# Side-chain changes in a minibinder for 7,8-dihydroneopterin aldolase

The target is bacterial 7,8-dihydroneopterin aldolase.

Target sequence: MDKIIVKGLRVFAYHGVNAEEKRDGQHFIIDLTASVDLSAACASDSIDDTVSYAKIMKTAIRVMTEQSYDLLERVAQRVAEQIFQEYPAVVELEVLLMKPEAPIQAEFEYTAVSITRKRSDFD

Starting binder sequence: VSDEEFREFIADDTEGELERLLNSARGWFEYFAARGDAVNADFYRRMMKNIRARLAEVRIENARRNR

The two are predicted to dock like this:
């Protein structure tokens, strides 16, 4: 199925279980892959026949910043819920939510959660 | 992304949305500044400047509505 991809969306937000995370905030990087049938837009060259990646980015930013959550799994779920609600043409969404600064005594580049949701998962 | 494209991106944001976006841009400015990444730090400095300009406009518009 055709896809709209946002890769490397940087957001600073206050998600996390630890007091430091909730007080000081953290850096997050988000990849979004939305499954959408683009055949109409490909034929018509009309912006009305597609889903704007800029609008998808704005929805993700709003979810990430308007409220904080303890678990990245919950944050990723909320992003998916809101994208399905606002963009009816999206039938499947993959959310990769990365934390380059996880408070763990170990060497790593980032920790992340990745979820895949179908529109039917939210009925 | 040009300054013009970014201004279009934030043109319809509310005051609250702009404030949250500004705080997010500040977080990433500090991240790159702390690491000596002048190119990315300058990118976020410019982004913050554009958000602040738009936020000033929106605050004036909102004050006029509240009269």
């Amino acid at each position: 199925m055709d896809k709209i991809i946002v890769k490397g969306l940087r957001v600073f937000a206050y998600h996390g279980v630890n007091a430091e995370e909730k007080r000081d905030g953290q850096h997050f990087i988000i990849d979004l892959t939305a499954s959408v049938d683009l055949s109409a837009a490909c034929a018509s060259d009309s912006i009305d026949d597609t889903v704007s990646y800029a609008k998808i980015m704005k929805t993700a930013i709003r979810v990430m910043t308007e409220q904080s959550y303890d678990l990245l799994e919950r944050v990723a779920q909320r992003v998916a819920e809101q994208i399905f609600q606002e963009y009816p043409a999206v039938v499947e969404l993959e959310v990769l939510l990365m934390k380059p600064e996880a408070p763990i005594q170990a060497e790593f580049e980032y920790t992340a959660v990745s979820i895949t949701r179908k529109r039917s998962d939210f009925d | 992304v040009s300054d013009e494209e970014f201004r279009e991106f934030i043109a319809d944001d509310t005051e609250g949305e702009l404030e949250r976006l500004l705080n997010s841009a500040r977080g990433w400015f500090e991240y790159f500044a702390a690491r000596g990444d002048a190119v990315n730090a300058d990118f976020y400095r410019r982004m913050m400047k554009n958000i602040r300009a738009r936020l000033a406009e929106v605050r004036i518009e909102n004050a006029r509505r509240n009269r």

All structures and effects on binding described here are estimates from a structure prediction model, not measurements.

## 1. Variant R20D/S24L

With R20D/S24L, the binder is predicted to hold the target far more loosely, and the model cannot place it reliably. In the starting design, binder Arg20 on helix 2 lies against the target's helical Thr65 and Glu66, while binder Ser24 touches target Phe12 and hydrogen-bonds to its backbone. Aspartate would bring a negative charge near Glu66, and leucine has no hydroxyl for the backbone bond. Either could explain the loss.

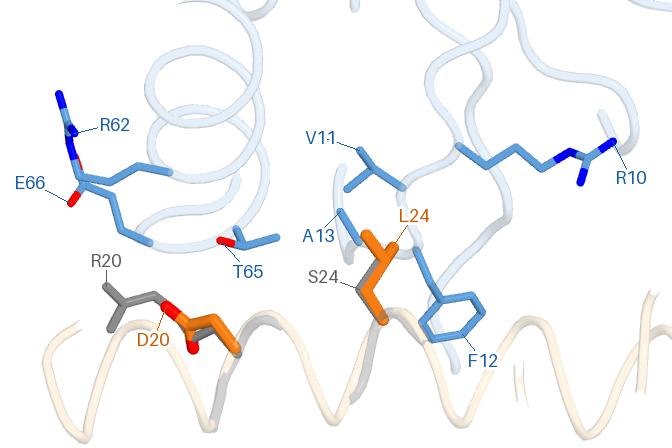
R20D/S24L laid onto the starting pose near target Phe12, Thr65 and Glu66, with old side chains gray, new ones orange and target residues blue. Here and below, any dashes link polar atoms that lie close in one sampled model; the text counts only contacts that most of the models share.

## 2. Variant R20H/N23V

Given R20H/N23V, the model expects greatly diminished binding and finds no dependable pose. Histidine lacks the reach of binder Arg20 toward target Thr65 and Glu66. Binder Asn23, also on helix 2, normally hydrogen-bonds to Tyr14 in a target loop, which a valine side chain cannot do.

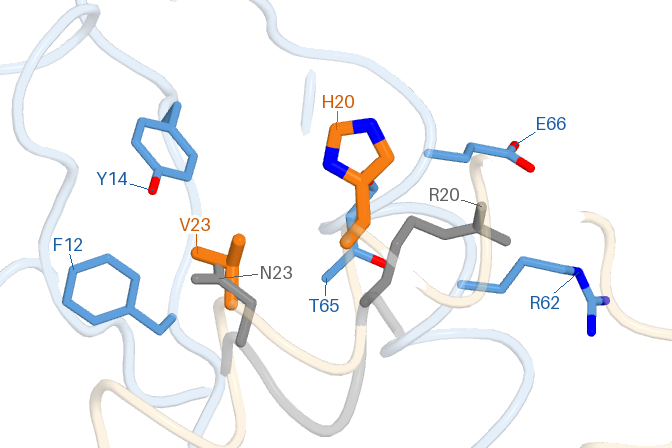
R20H/N23V with target Tyr14, Thr65 and Glu66.

## 3. Variant R20N/G27Y

R20N/G27Y is expected to weaken binding greatly, leaving the binder's placement uncertain. Asparagine shortens binder position 20 and removes its charge. Binder Gly27 on helix 2 hydrogen-bonds through its backbone to target His27, and tyrosine adds a large ring at this close approach. The ring may fit poorly, although losing Arg20 could be enough.

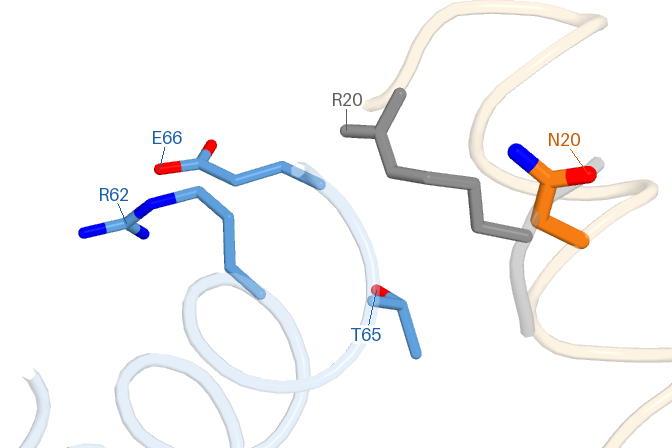
R20N with target Arg62, Thr65 and Glu66.

## 4. Variant D13Q/F32L

The D13Q/F32L binder is predicted to bind much more loosely, with no trustworthy arrangement on the target. Asp13, in a binder loop, forms a salt bridge with target Lys58 that neutral glutamine cannot reproduce. Binder Phe32 on helix 2 rests against Arg10 on a target strand. Leucine stays hydrophobic but lacks the flat aromatic face that often suits arginine.

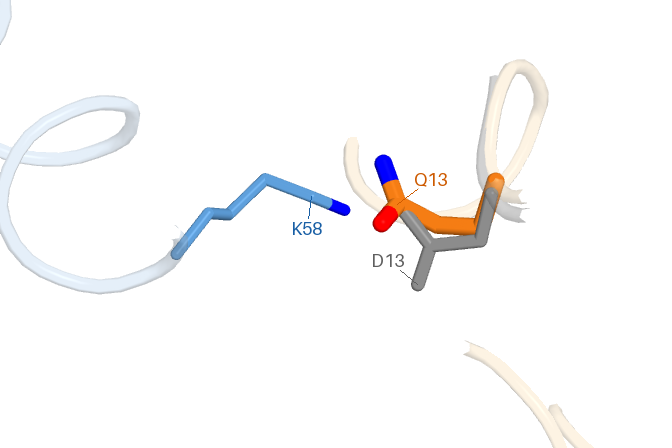
D13Q laid onto the starting pose beside target Lys58.

## 5. Variant S24M/F32D

For S24M/F32D, the model expects sharply diminished binding and does not settle on a pose. Methionine replaces the small hydroxyl-bearing side chain of binder Ser24 with a long nonpolar one beside target Phe12. Aspartate at binder position 32 could in principle pair with target Arg10, but it gives up the ring that lies against that residue.

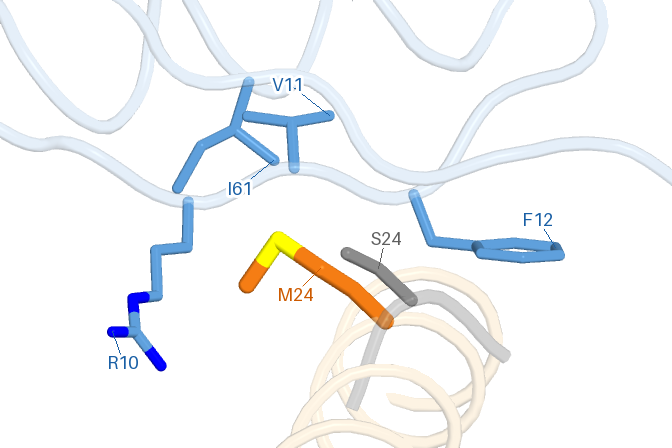
S24M with target Arg10, Val11, Phe12 and Ile61.

## 6. Variant F32A/R35E

F32A/R35E is expected to weaken binding severely, and the modelled complex is unreliable. Alanine removes the binder ring next to target Arg10. Binder Arg35, further along helix 2, forms a salt bridge with Glu101 in a target loop, so glutamate would turn an attraction into a repulsion. The two effects cannot be separated.

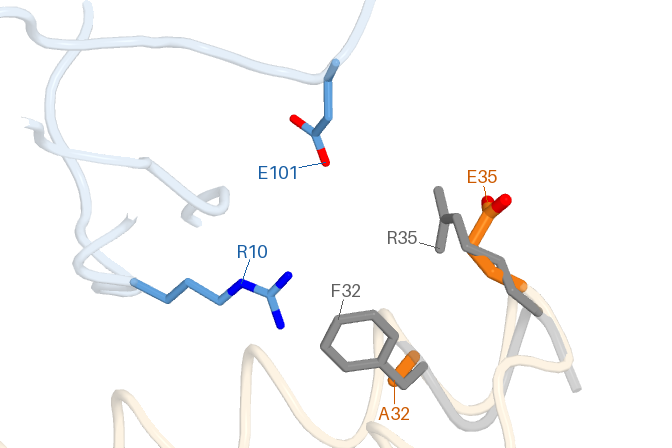
F32A/R35E with target Arg10 and Glu101.

## 7. Variant D13E/F32L

With D13E/F32L, the binder is predicted to attach far more loosely, again without a credible pose. Unlike the glutamine of variant 4, glutamate at binder position 13 retains the charge needed to pair with target Lys58. Both variants carry F32L, so suspicion falls on the loss of the ring against target Arg10, though neither tests it alone.

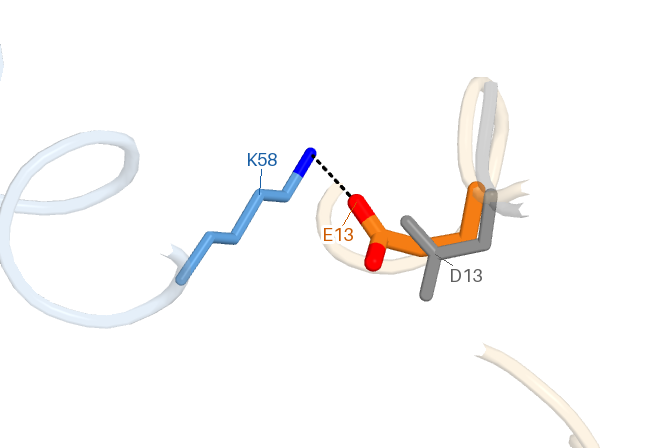
D13E with target Lys58.

## 8. Variant S24V/F32E

Given S24V/F32E, the model expects much poorer binding and cannot position the binder with confidence. Valine is compact, but it branches close to the helix and cannot replace the hydrogen bond from binder Ser24 to the backbone of target Phe12. Glutamate at binder position 32, like aspartate before it, offers target Arg10 a charge in place of a ring, with no sign of compensation.

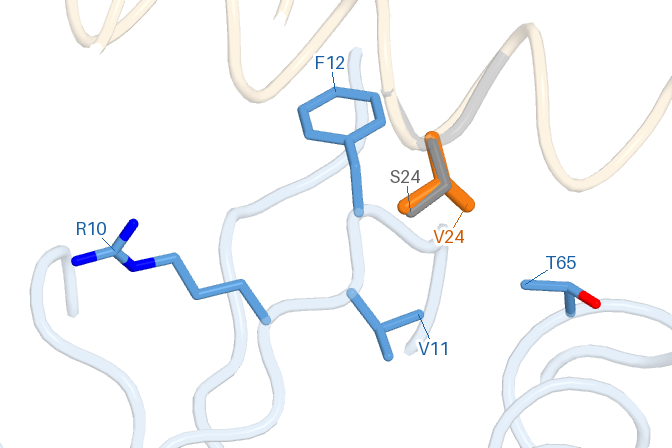
S24V laid onto the starting pose near target Arg10, Val11 and Phe12.

## 9. Variant W28S/F32R

W28S/F32R is expected to weaken binding drastically, and no convincing complex emerges. Binder Trp28 on helix 2 spreads across the target's strands, touching Arg10, Val11, Phe12, His27 and Ile29 and hydrogen-bonding to the Val11 backbone. Serine would leave most of this surface uncovered. Arginine at binder position 32 would also set a positive charge against target Arg10.

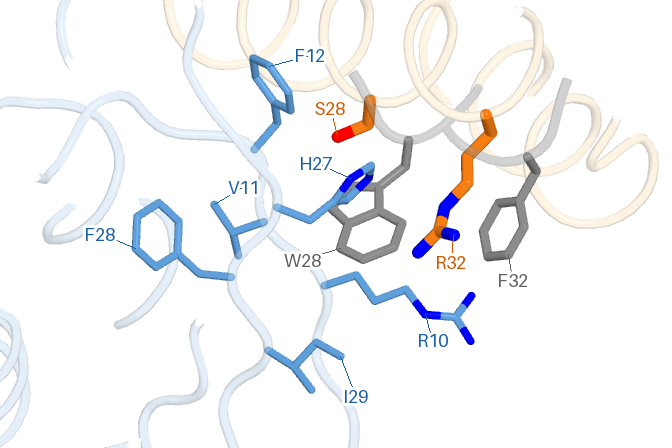
W28S/F32R with target Arg10, Val11, Phe12, His27 and Ile29.

## 10. Variant D13E/Y44F

The D13E/Y44F binder is predicted to bind more loosely. Binder Glu13 keeps the salt bridge to target Lys58 and now also lies along that side chain. On binder helix 3, Tyr44 hydrogen-bonds to target Arg10, whereas Phe44 only leans against it. Since position 13 loses no contact, the missing hydroxyl is the likelier cause.

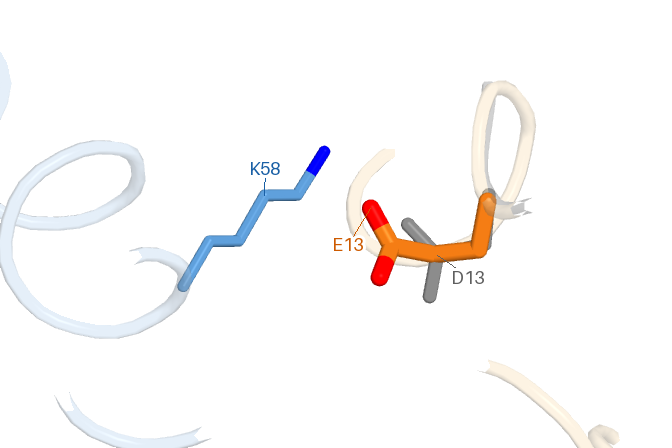
D13E beside target Lys58.

## 11. Variant F9N/L21F

For F9N/L21F, the model expects diminished binding. Phe9 on binder helix 1 nestles against Ala54, Met57, Lys58 and Ile61 of a target helix, but Asn9 keeps only the backbone hydrogen bond to Lys58. On helix 2, binder Phe21 touches target Ile61 as Leu21 does. Elsewhere, binder Tyr44 gains contact with target Arg10, and binder Tyr31 parts from target Glu101. Uncovering the largely nonpolar patch beneath Phe9 is probably the main cost.

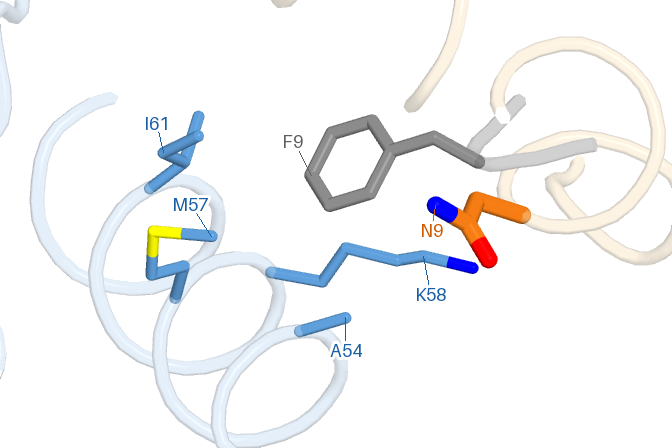
F9N with target Ala54, Met57, Lys58 and Ile61.

## 12. Variant G27A/F32W

G27A/F32W is expected to weaken binding. Binder Ala27 retains the backbone hydrogen bond to target His27 and adds contact with target Phe12. However, binder Trp32 only grazes target Arg10, binder Leu21 leaves target Ile61, and binder Trp28 leaves target Phe12. These losses suggest that helix 2 sits slightly differently, and that a larger ring is not necessarily a substitute for Phe32.

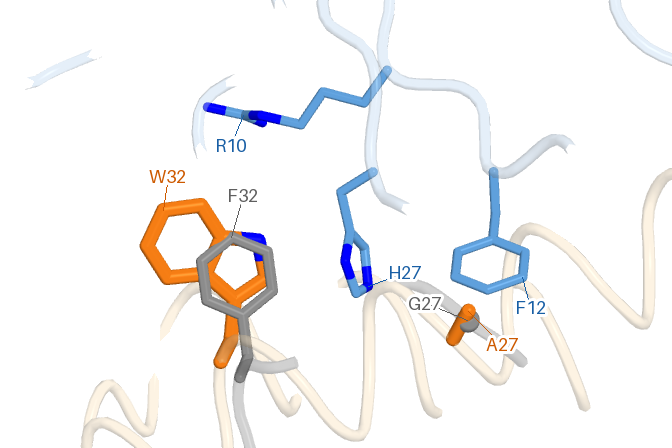
G27A/F32W with target Arg10, Phe12 and His27.

## 13. Variant F9D/S24T

With F9D/S24T, the binder is predicted to hold the target far more loosely, and its pose is uncertain. Aspartate would put a charge where binder Phe9 covers target Ala54, Met57 and Ile61. Threonine preserves the hydroxyl of binder Ser24 but adds a methyl group near target Phe12. The charged replacement seems the harsher change, although threonine may also contribute.

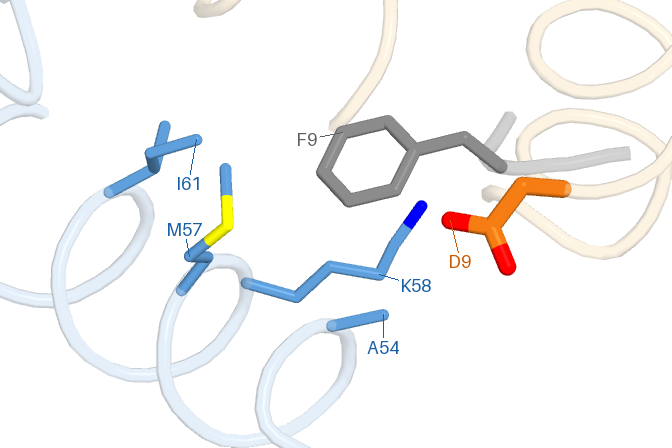
F9D laid onto the starting pose near target Ala54, Met57, Lys58 and Ile61.

## 14. Variant G27H/Y44E

Given G27H/Y44E, the model expects improved binding, and this variant replaces the starting sequence as the best design so far. The binder's new His27 keeps the backbone hydrogen bond to target His27 and meets target Phe12, which binder Trp28 no longer touches. Binder Glu44 forms a salt bridge with target Arg10 in place of the tyrosine's hydrogen bond, and binder Asn40 on helix 3 gains a hydrogen bond to the same arginine.

Stronger polar pairing around target Arg10 is a plausible source of the gain. So is the added ring beside target Phe12, though alanine also reaches that residue in variant 12 without a net benefit. Both changes are carried forward.

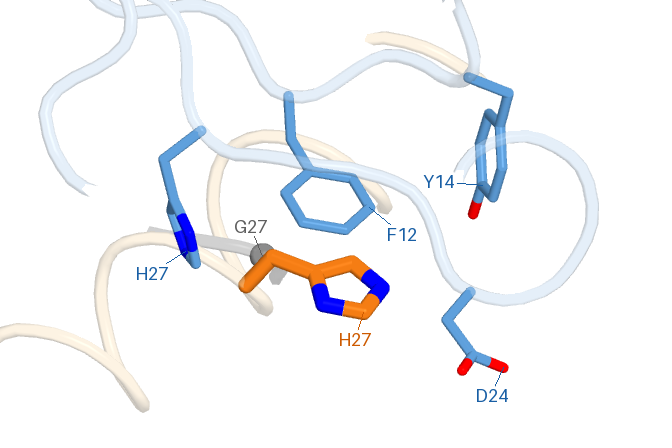
G27H with target Phe12, Tyr14, Asp24 and His27.

## 15. Variant D13E/E17F

D13E/E17F, added to variant 14, is expected to improve binding and becomes the best design so far. On helix 2, binder Glu17 makes only a glancing contact with target Arg62, whereas Phe17 settles against target Lys58, Ile61 and Arg62. The long stems of lysine and arginine, together with isoleucine, offer a nonpolar surface suited to a ring.

Binder Glu13 keeps the salt bridge to target Lys58 and adds contact along it. Because D13E also appears in variants 7 and 10, both predicted to be weaker, Phe17 is the likelier contributor, though it is not tested alone. Both changes are retained.

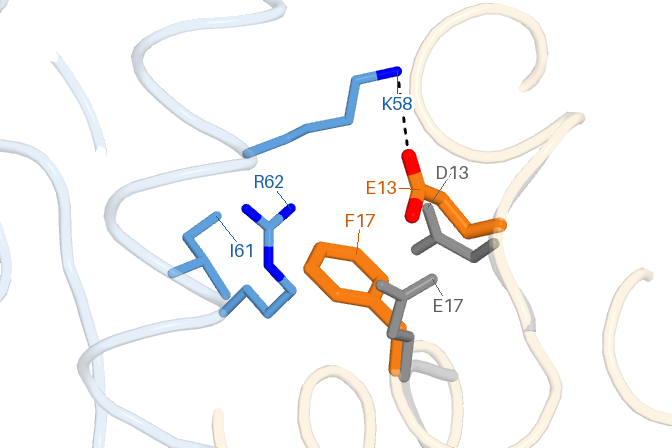
D13E/E17F with target Lys58, Ile61 and Arg62.

## 16. Variant R20V/E44Y

With R20V/E44Y, the binder is predicted to bind more loosely than variant 15. There, binder Arg20 hydrogen-bonds to target Thr65 and lies against both Thr65 and Glu66, while the short Val20 merely touches Thr65. Restoring binder Tyr44 trades the salt bridge to target Arg10 for a hydrogen bond and surface contact. Binder Glu13 gains a salt bridge to target Arg62, but binder Phe9 loses touch with target Ile61. Giving up the charged side chains at positions 20 and 44 probably outweighs the new pairing.

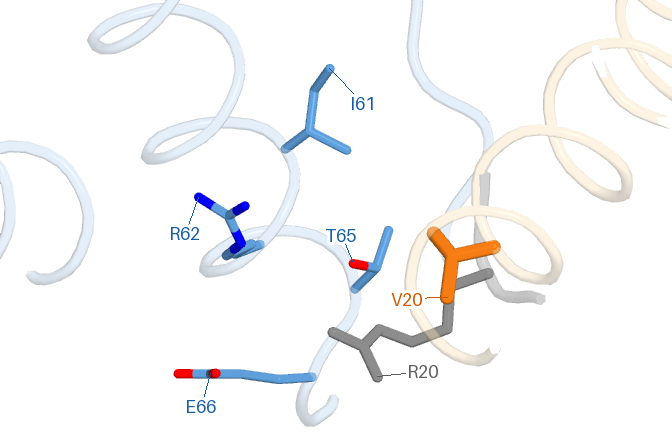
R20V with target Ile61, Arg62, Thr65 and Glu66.

## 17. Variant H27V/N40D

For H27V/N40D, the model expects greatly diminished binding relative to variant 15. Binder Val27 touches target Phe12 and His27, but the backbone hydrogen bond to the latter disappears. Binder Asp40 turns the asparagine's hydrogen bond with target Arg10 into a salt bridge. The contacts do not readily explain so large a drop. Valine's branching may disturb helix 2, or Asp40 may place too much negative charge near binder Glu44.

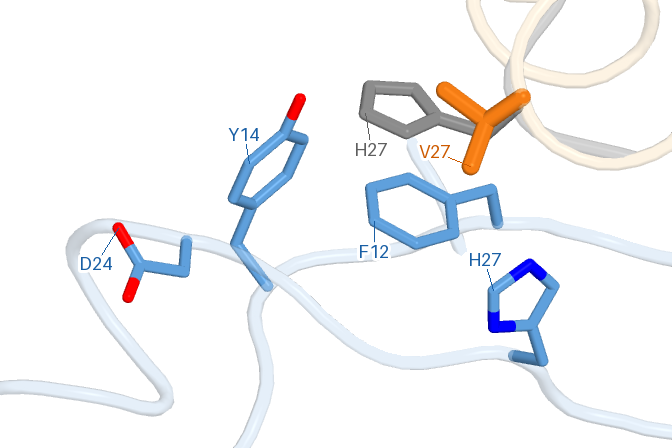
H27V with target Phe12, Tyr14, Asp24 and His27.

## 18. Variant Y31L/F43I

Y31L/F43I is expected to leave binding about as it is, so variant 15 is kept. On helix 2, binder Leu31 rests against target His27 just as Tyr31 does. On helix 3, binder Phe43 only brushes target Arg10, and Ile43 has no consistent contact with the target. Neither position appears to need an aromatic ring.

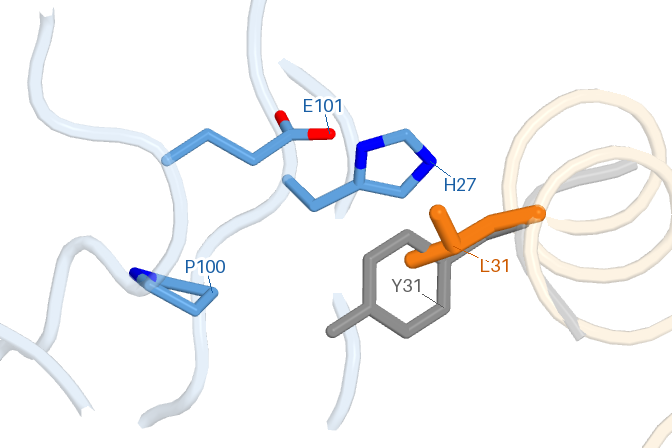
Y31L with target His27, Pro100 and Glu101.

## The best design and what the target favors

The best design overall is variant 15, which carries D13E/E17F/G27H/Y44E. It is predicted to bind far better than the starting design, and its interface is modelled with confidence.

Final binder sequence: VSDEEFREFIADETEGFLERLLNSARHWFEYFAARGDAVNADFERRMMKNIRARLAEVRIENARRNR

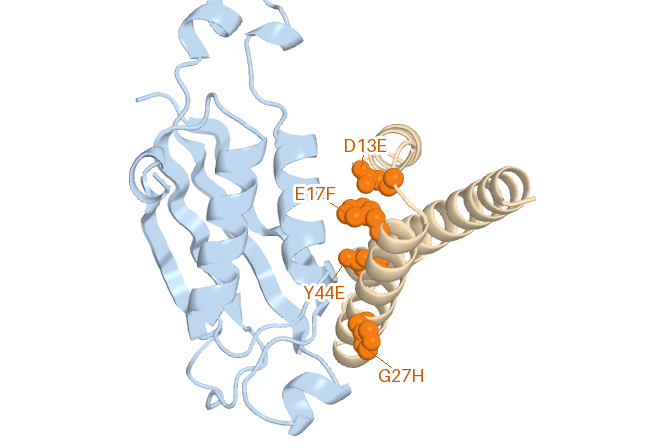
The final complex, with the target pale blue, the binder pale orange and side chains that differ from the start as orange spheres.

Because every variant pairs two changes, the preferences at individual positions are inferences. Along the target helix from Ala54 to Glu66, the predictions favor hydrophobic cover from binder Phe9, Phe17 and Leu21. Complementary charges flank it, with an acidic residue at binder position 13 for target Lys58 and the long Arg20 reaching target Thr65 and Glu66.

On the target's strands and adjoining loop, the predictions favor the broad ring of binder Trp28 and a set of hydrogen bonds. Binder Trp28 and Ser24 bond to the backbones of target Val11 and Phe12, respectively, and binder Asn23 bonds to target Tyr14. Histidine at binder position 27 touches target Phe12 while preserving the backbone bond to target His27. Target Arg10 is best served by binder Phe32, a neutral Asn40 and an acidic Glu44 together. Binder positions 31 and 43 appear to tolerate aliphatic side chains.

The predictions argue against polar residues at binder position 9, shorter ones at 20, larger ones at 24, and replacing Trp28 or Phe32. Valine or tyrosine at binder position 27 and a second acidic partner for target Arg10 at position 40 also occur only in variants predicted to bind much more weakly.